Q: What are the two proteins, and how does the starting design sit?

A: The target is holo-[acyl-carrier-protein] synthase from a Bacillota bacterium: MIHAGGLGVTFGIGVDVVDLPRIAKVLERFPQRFPERILSPREMDYCQRGRNFLGALAGRFAAKEAVMKALGVGLGQGISWQDIEILNENTGRPVVYLHGGLKTMAAKLGVGTILISISHGEVCAVAQALALRSGVGEI

The starting binder is a nanobody: EVQLVESGGGLVQTGDSLRLSCAASGSVSSFYWSAWFRQAPGKQRELVARVDRFGNINYADFAKVRFTISRDTAKQTVYLQMSSLRPEDTAVYYCAVSDLVGDYWGQGTQVTVSS

Modelled complex:
């Protein structure tokens, strides 16, 4: 019984895999429009400072996809890519911030913290999102 | 310029089936996500079904058993097969297609299910 043990802390989980060569083709054709669609200004700034813009962009794209899957939502429910913002702590750890209607929706669903992990190699980027319920009765 | 045109809506009776089609005019770089949404009078627009770039499909609970989304990428067309229709399925049905650079929406097709 999840009520008794707190094992019901998980709201949902999502994973996404992104093909880097495919993202690279889109980025080459739409070097401004594509990243501006996916990234907030702060995310754009972070990705541009690193040595691997393609990997950083693809990783954030995969992470936003994973977050949407973990919440059970998708595009066209008043949600844009920039309603999910991924910023890095000084340690390099990515942290998810929700905005706009998505933030309100997540709170109503009883979601508290969303944890993510992002990795990429030569051919793909992978991200996982774990959405945790807020404390018992906490929104 | 990409435009989506829905077709196949109409007036049907409870228990009937209906197939909605959504065709893209113009060149879509790829069908990254394809989806059907619906909006009943006085209600918020809600997802019916979505298919992602890997072919994974997500259905709303009301649609899981009775509706099937599919797509034909060669024809740039997305389908929604609806069966066992009920009056509560009455709504304007919207097609949406996303690629990595844009979202495209149709103008909607009315589905009305009578008792």
């Amino acid at each position: 019984m999840i009520h008794a043990g707190g094992l019901g802390v998980t709201f949902g989980i999502g994973v996404d895999v992104v093909d880097l060569p495919r993202i690279a083709k889109v980025l080459e054709r739409f070097p401004q429009r594509f990243p501006e669609r996916i990234l907030s200004p702060r995310e754009m700034d972070y990705c541009q400072r690193g040595r691997n813009f393609l990997g950083a962009l693809a990783g954030r794209f995969a992470a936003k996809e994973a977050v949407m899957k973990a919440l059970g939502v998708g595009l066209g429910q008043g949600i844009s890519w920039q309603d999910i913002e991924i910023l890095n702590e000084n340690t390099g750890r990515p942290v998810v911030y929700l905005h706009g209607g998505l933030k309100t929706m997540a709170a109503k669903l009883g979601v508290g913290t969303i944890l993510i992990s992002i990795s990429h190699g030569e051919v793909c980027a992978v991200a996982q999102a774990l959405a945790l319920r807020s404390g018992v009765g906490e929104i | 310029e990409v435009q989506l045109v829905e077709s196949g809506g109409g007036l049907v009776q409870t228990g009937d089936s209906l197939r909605l089609s959504c065709a893209a005019s113009g060149s879509v770089s790829s069908f990254y996500w394809s989806a059907w949404f619906r909006q009943a009078p006085g209600k918020q627009r809600e997802l019916v079904a979505r298919v992602d770039r890997f072919g994974n499909i997500n259905y709303a609970d009301f649609a899981k058993v009775r509706f099937t989304i599919s797509r034909d990428t060669a024809k740039q067309t997305v389908y929604l097969q609806m069966s066992s229709l009920r009056p509560e399925d009455t709504a304007v049905y919207y097609c949406a297609v996303s690629d990595l650079v844009g979202d495209y929406w149709g103008q909607g097709t009315q589905v009305t299910v009578s008792s």

Residues are numbered sequentially along each chain, without an antibody scheme. All structures and effects here are predicted, and none is measured.

The binder's CDR3 rests L100 and V101 against the target's V26, F30, R33, F34 and F61, while its D103 forms a salt bridge with target R37. In CDR1, Y32 and W33 lie around target E65, and in CDR2, R53 pairs with target D16.

Q: Does R50E in the binder raise, lower or preserve binding?

A: It is predicted to raise it. This CDR2 position only grazes the target, at V73 to L75 before and Q77 after. But the binder shifts: its R53 gains a salt bridge to target E65, and its W33 leaves E65 and M68 and gains G76. The benefit may come from this repositioning. R50E is carried forward.

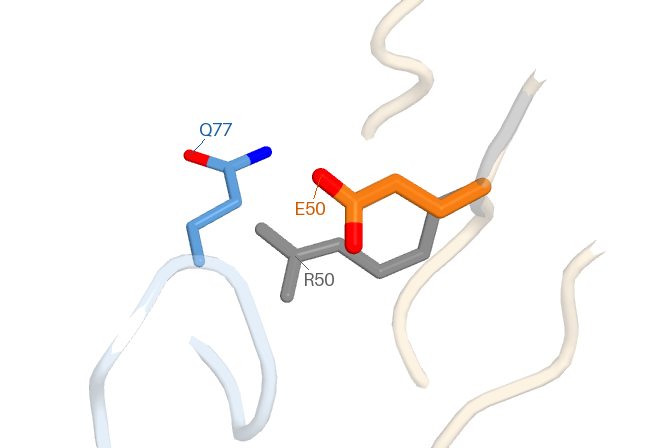
R50E near target Q77, with the old binder laid onto the new pose, the old side chain gray, the new one orange and target residues blue. Each close-up shows one of several predicted models, with close polar atoms joined by dashes; a bond that most other predictions lack is treated as absent in the text.

Q: Does the Y32L variant retain, exceed or fall short of the running best's binding?

A: It retains it in the model. Either CDR1 side chain lies against target L75 and W81, so the aromatic ring seems dispensable. Y32 stays.

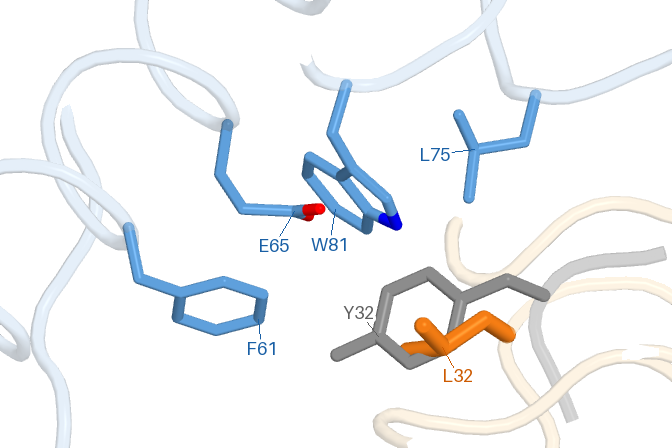
Y32L with target F61, E65, L75 and W81.

Q: With E50I/F54G/D99T, would binding get stronger?

A: No, it is expected to stay about the same. The binder's I50 settles against target Q77, and T99 keeps the backbone hydrogen bond to target R37. G54 gives up the ring's contacts with target M68, K69, V73 and G74, but binder S27 and S98 gain hydrogen bonds to target R29 and R37. Gains and losses may cancel, and nothing is kept.

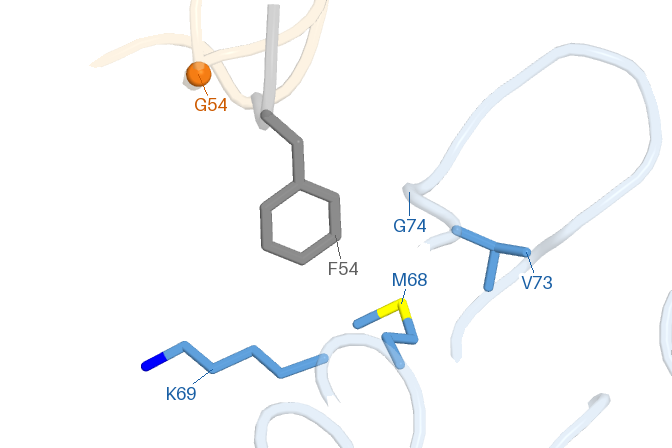
F54G with target M68, K69, V73 and G74.

Q: What does L100M/G102F do to binding?

A: It raises predicted binding greatly. In CDR3, flexible M100 keeps leucine's contacts with target F34 and F61, reaches V26 and adds a backbone hydrogen bond to R37. Binder F102 lays a ring against target F30 and R33, where glycine had no side chain. Fuller coverage of this largely hydrophobic patch probably helps, though the replacements' shares cannot be separated. Both are kept.

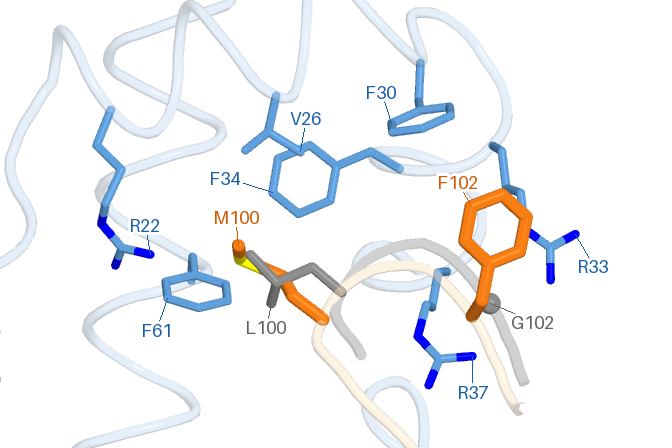
L100M/G102F with target V26, F30, R33, F34, R37 and F61.

Q: How does S29Y/Y32D/R53K compare with the running best?

A: It exceeds it in predicted binding. Binder S29 had no lasting contact, whereas Y29 touches target V26 and F30 and hydrogen-bonds to R29 and, through backbone, R22. Binder K53 maintains the salt bridge to target E65. D32 loses tyrosine's packing and hydrogen bond and brings a like charge near E65, a cost the new contacts may outweigh. All three go forward.

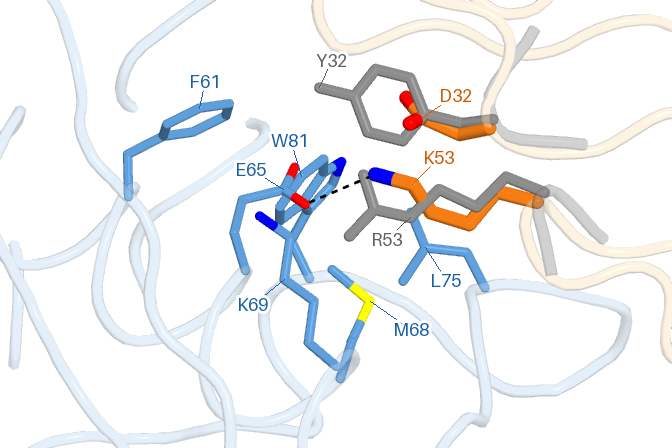
Y32D/R53K with target F61, E65, L75 and W81.

Q: Would D32I/W33M/I57T strengthen binding?

A: No, the model has it weakening sharply. Binder I32 trades the charge conflict for contact with target F61 and W81, M33 holds target L75 but loses G76, and position 57 stays off the interface. The pose moves, and binder Y29 loses target R22 and V26. That movement may matter, but no single replacement can be blamed. The set is dropped.

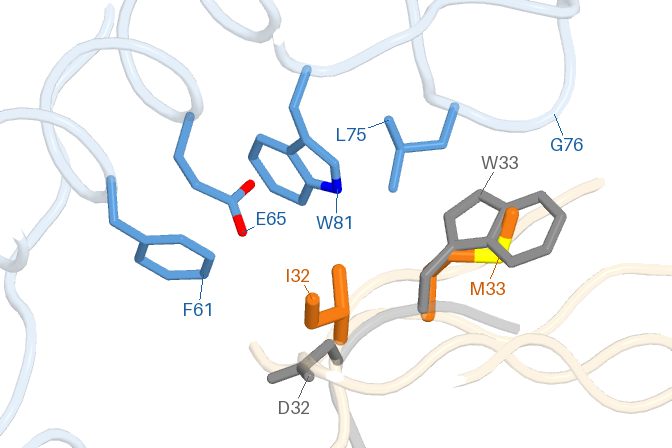
D32I/W33M with target F61, E65, L75, G76 and W81, the old binder laid onto the new pose.

Q: Is binding raised, lowered or preserved by Y29F/D52S/F54L?

A: It is lowered substantially, by prediction. Lacking the hydroxyl, binder F29 loses the hydrogen bond to target R29. S52 loses one to the backbone of target G74, and L54 touches only target K69, where phenylalanine also covered M68 and G72 to G74. These losses plausibly add up, and the running best stands.

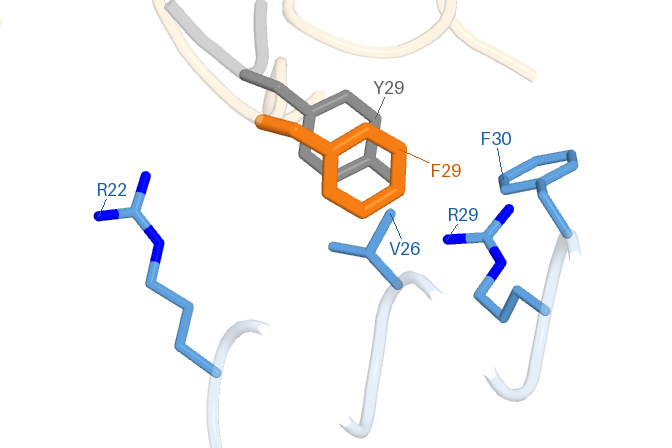
Y29F with target R22, V26, R29 and F30.

Q: Does N56D/D103S match the running best?

A: It falls far short in predicted binding. Binder N56 hydrogen-bonded to the backbone of target G72, and D103 paired with target R37. Aspartate lacks asparagine's hydrogen-bond donor, and serine has no charge. Either could matter, but the variant has no reliable pose in which to check. It is set aside.

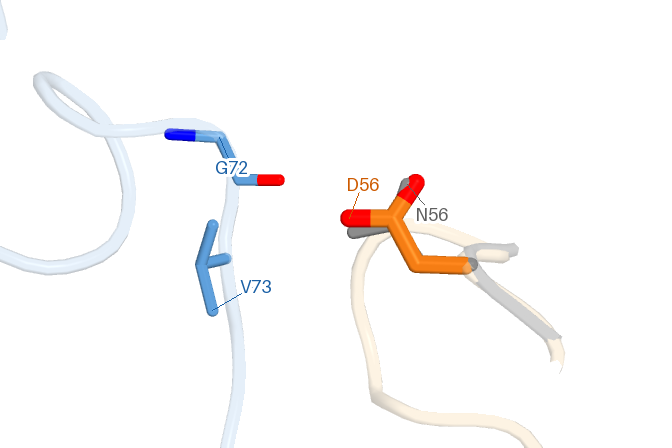
N56D with target G72 and V73, the variant laid onto the earlier design's pose.

Q: If the binder carried W33M alone, would it bind more strongly?

A: No, computed binding barely changes. Methionine keeps target L75 and loses G76, while binder D32 and N58 pick up target L75 and Q77. So W33M by itself does not explain the earlier drop with D32I/W33M/I57T. W33 stays.

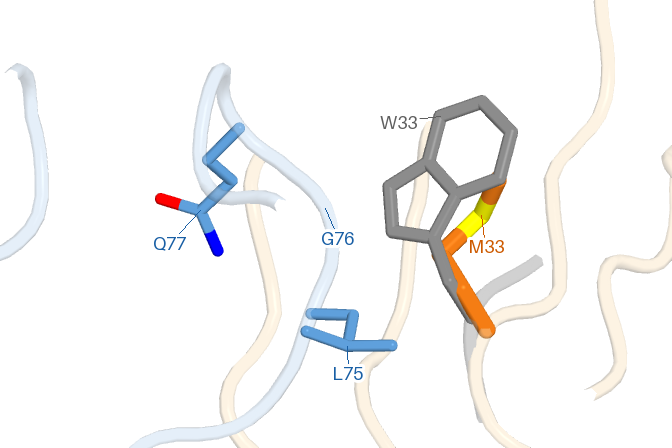
W33M with target L75, G76 and Q77.

Q: Which way does Y29H/D52E/M100F move binding?

A: The prediction lowers it steeply. Binder Y29 and D52 made hydrogen bonds, and M100 fitted among target R22, V26, F34 and F61. A rigid ring might fit there less well, but without a dependable pose the cause remains open. None is kept.

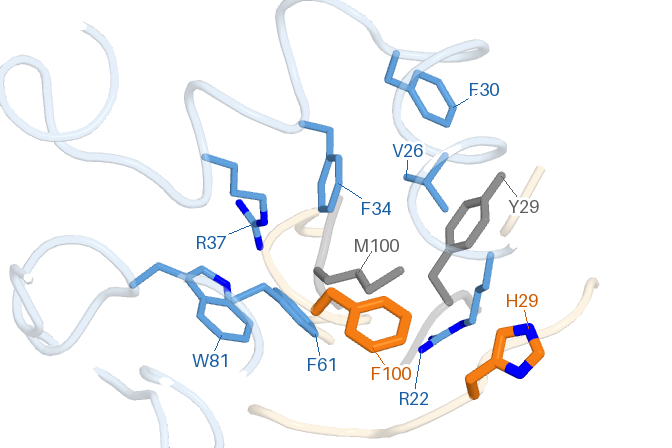
M100F/Y29H with target R22, V26, F30, F34, R37 and F61, the variant laid onto the earlier design's pose.

Q: Where does S30G/D32I stand against the running best?

A: Its modelled binding falls well short. Binder G30 only brushes target R22, where serine had no stable contact, and I32 meets target L75 and W81. Binder Y29 loses its backbone bond to target R22. Glycine might loosen CDR1, but the contacts do not clearly explain the drop. The pair is discarded.

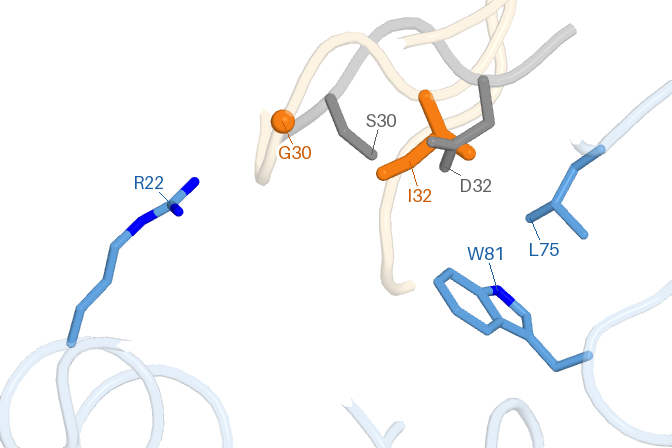
D32I/S30G with target R22, L75 and W81.

Q: Would D32I/F54D make binding stronger?

A: Yes, it is predicted to get stronger. Binder I32 contacts target F61 and W81, removing the like charge beside E65. D54 exchanges broad ring contacts for a salt bridge with target K69, despite nearby target D16. Binder E50 also gains a hydrogen bond to the backbone of target L75. Since D32I appeared in two much poorer variants, its value seems to depend on its companions. Both replacements are adopted.

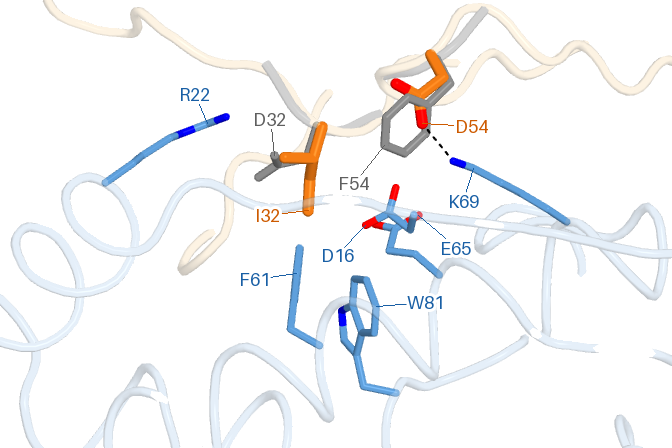
F54D/D32I with target D16, F61, E65, K69 and W81, the old binder laid onto the new pose.

Q: Does D54F/F102G raise, lower or preserve binding?

A: It lowers predicted binding considerably. Binder F54 touches target E65 and K69 but cannot form the salt bridge. G102 bonds to target R37 through backbone but gives up the packing on F30 and R33. Either loss could contribute, and both replacements are rejected.

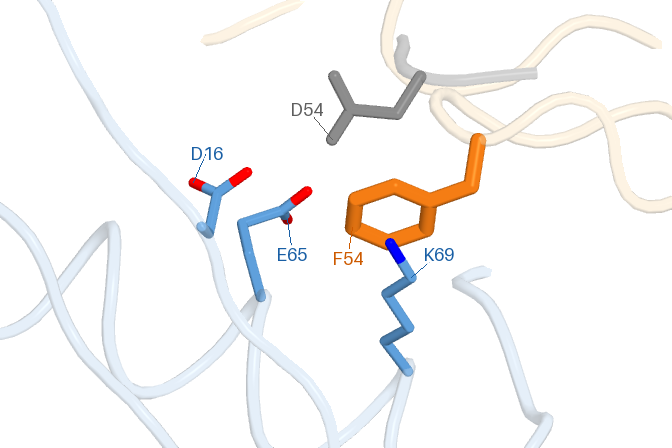
D54F with target D16, E65 and K69.

Q: Does D54N/V101A/F102Y keep pace with the running best?

A: It is expected to fall far short. Binder N54 offers target K69 a hydrogen bond in place of a salt bridge. A101 and Y102 still contact target F30 and R33, though alanine offers less surface. The lost charge is a plausible cause, but it is not isolated. The running best is unchanged.

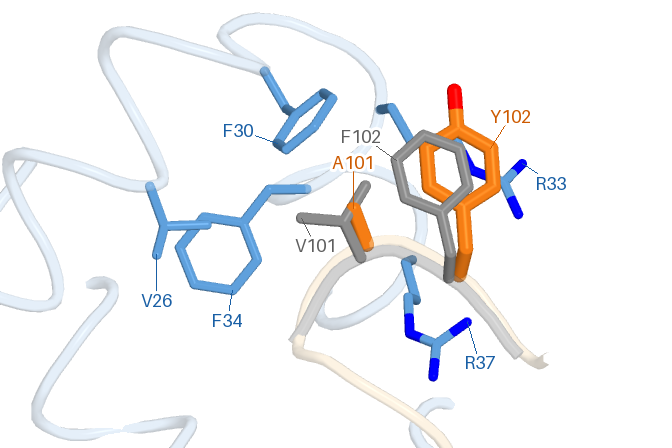
V101A/F102Y with target F30, R33, F34 and R37.

Q: With D54T/N56H, would the binder hold more tightly?

A: No, predicted binding weakens markedly. Binder T54 touches target K69 without a charge to pair with it. Position 56 is marginal either way, skimming target K69 before and G72 after. That points toward the lost salt bridge, although histidine may contribute. Neither is kept.

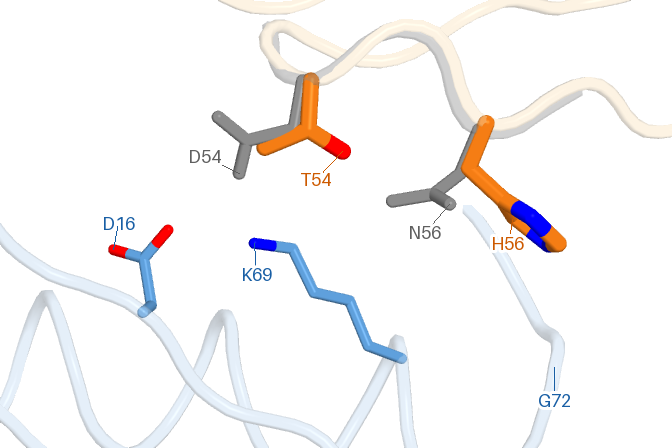
D54T/N56H with target D16, K69 and G72.

Q: Which design is best overall?

A: The one carrying S29Y/Y32I/R50E/R53K/F54D/L100M/G102F, which has a confidently modelled interface and far better predicted binding than the start: EVQLVESGGGLVQTGDSLRLSCAASGSVYSFIWSAWFRQAPGKQRELVAEVDKDGNINYADFAKVRFTISRDTAKQTVYLQMSSLRPEDTAVYYCAVSDMVFDYWGQGTQVTVSS

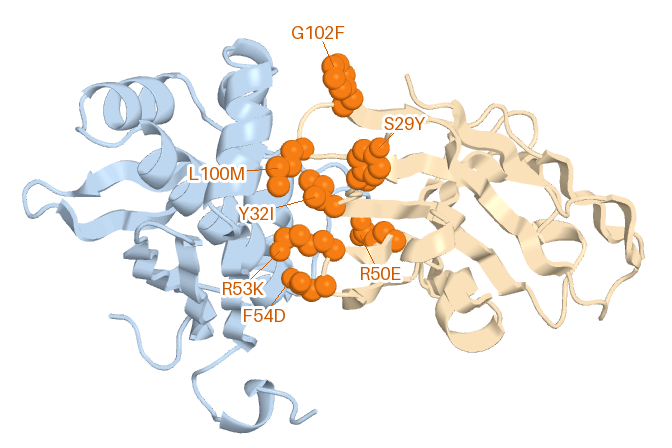
The final complex, with the target pale blue, the binder pale orange and side chains that differ from the start as orange spheres.

Q: What does this target want from a binder?

A: The predictions favor hydrophobic CDR3 side chains on the target's helical patch: flexible M100 among I23, V26, F34 and F61, with V101 and aromatic F102 over F30 and R33. Target R37 anchors this loop through backbone hydrogen bonds and acidic binder D103.

In CDR2, they favor acidic D54 facing target K69, basic K53 beside target D16 and E65, and E50 bonding to the backbone of target L75 and G76. In CDR1, binder I32 meets target F61 and W81 and W33 covers L75 and G76, though both positions tolerate some alternatives.

The predictions discourage removing the charge at binder 54 once it pairs with target K69. Variants that strip F102, neutralize D103 or put a ring at 100 also fare poorly, though each is seen only alongside other replacements.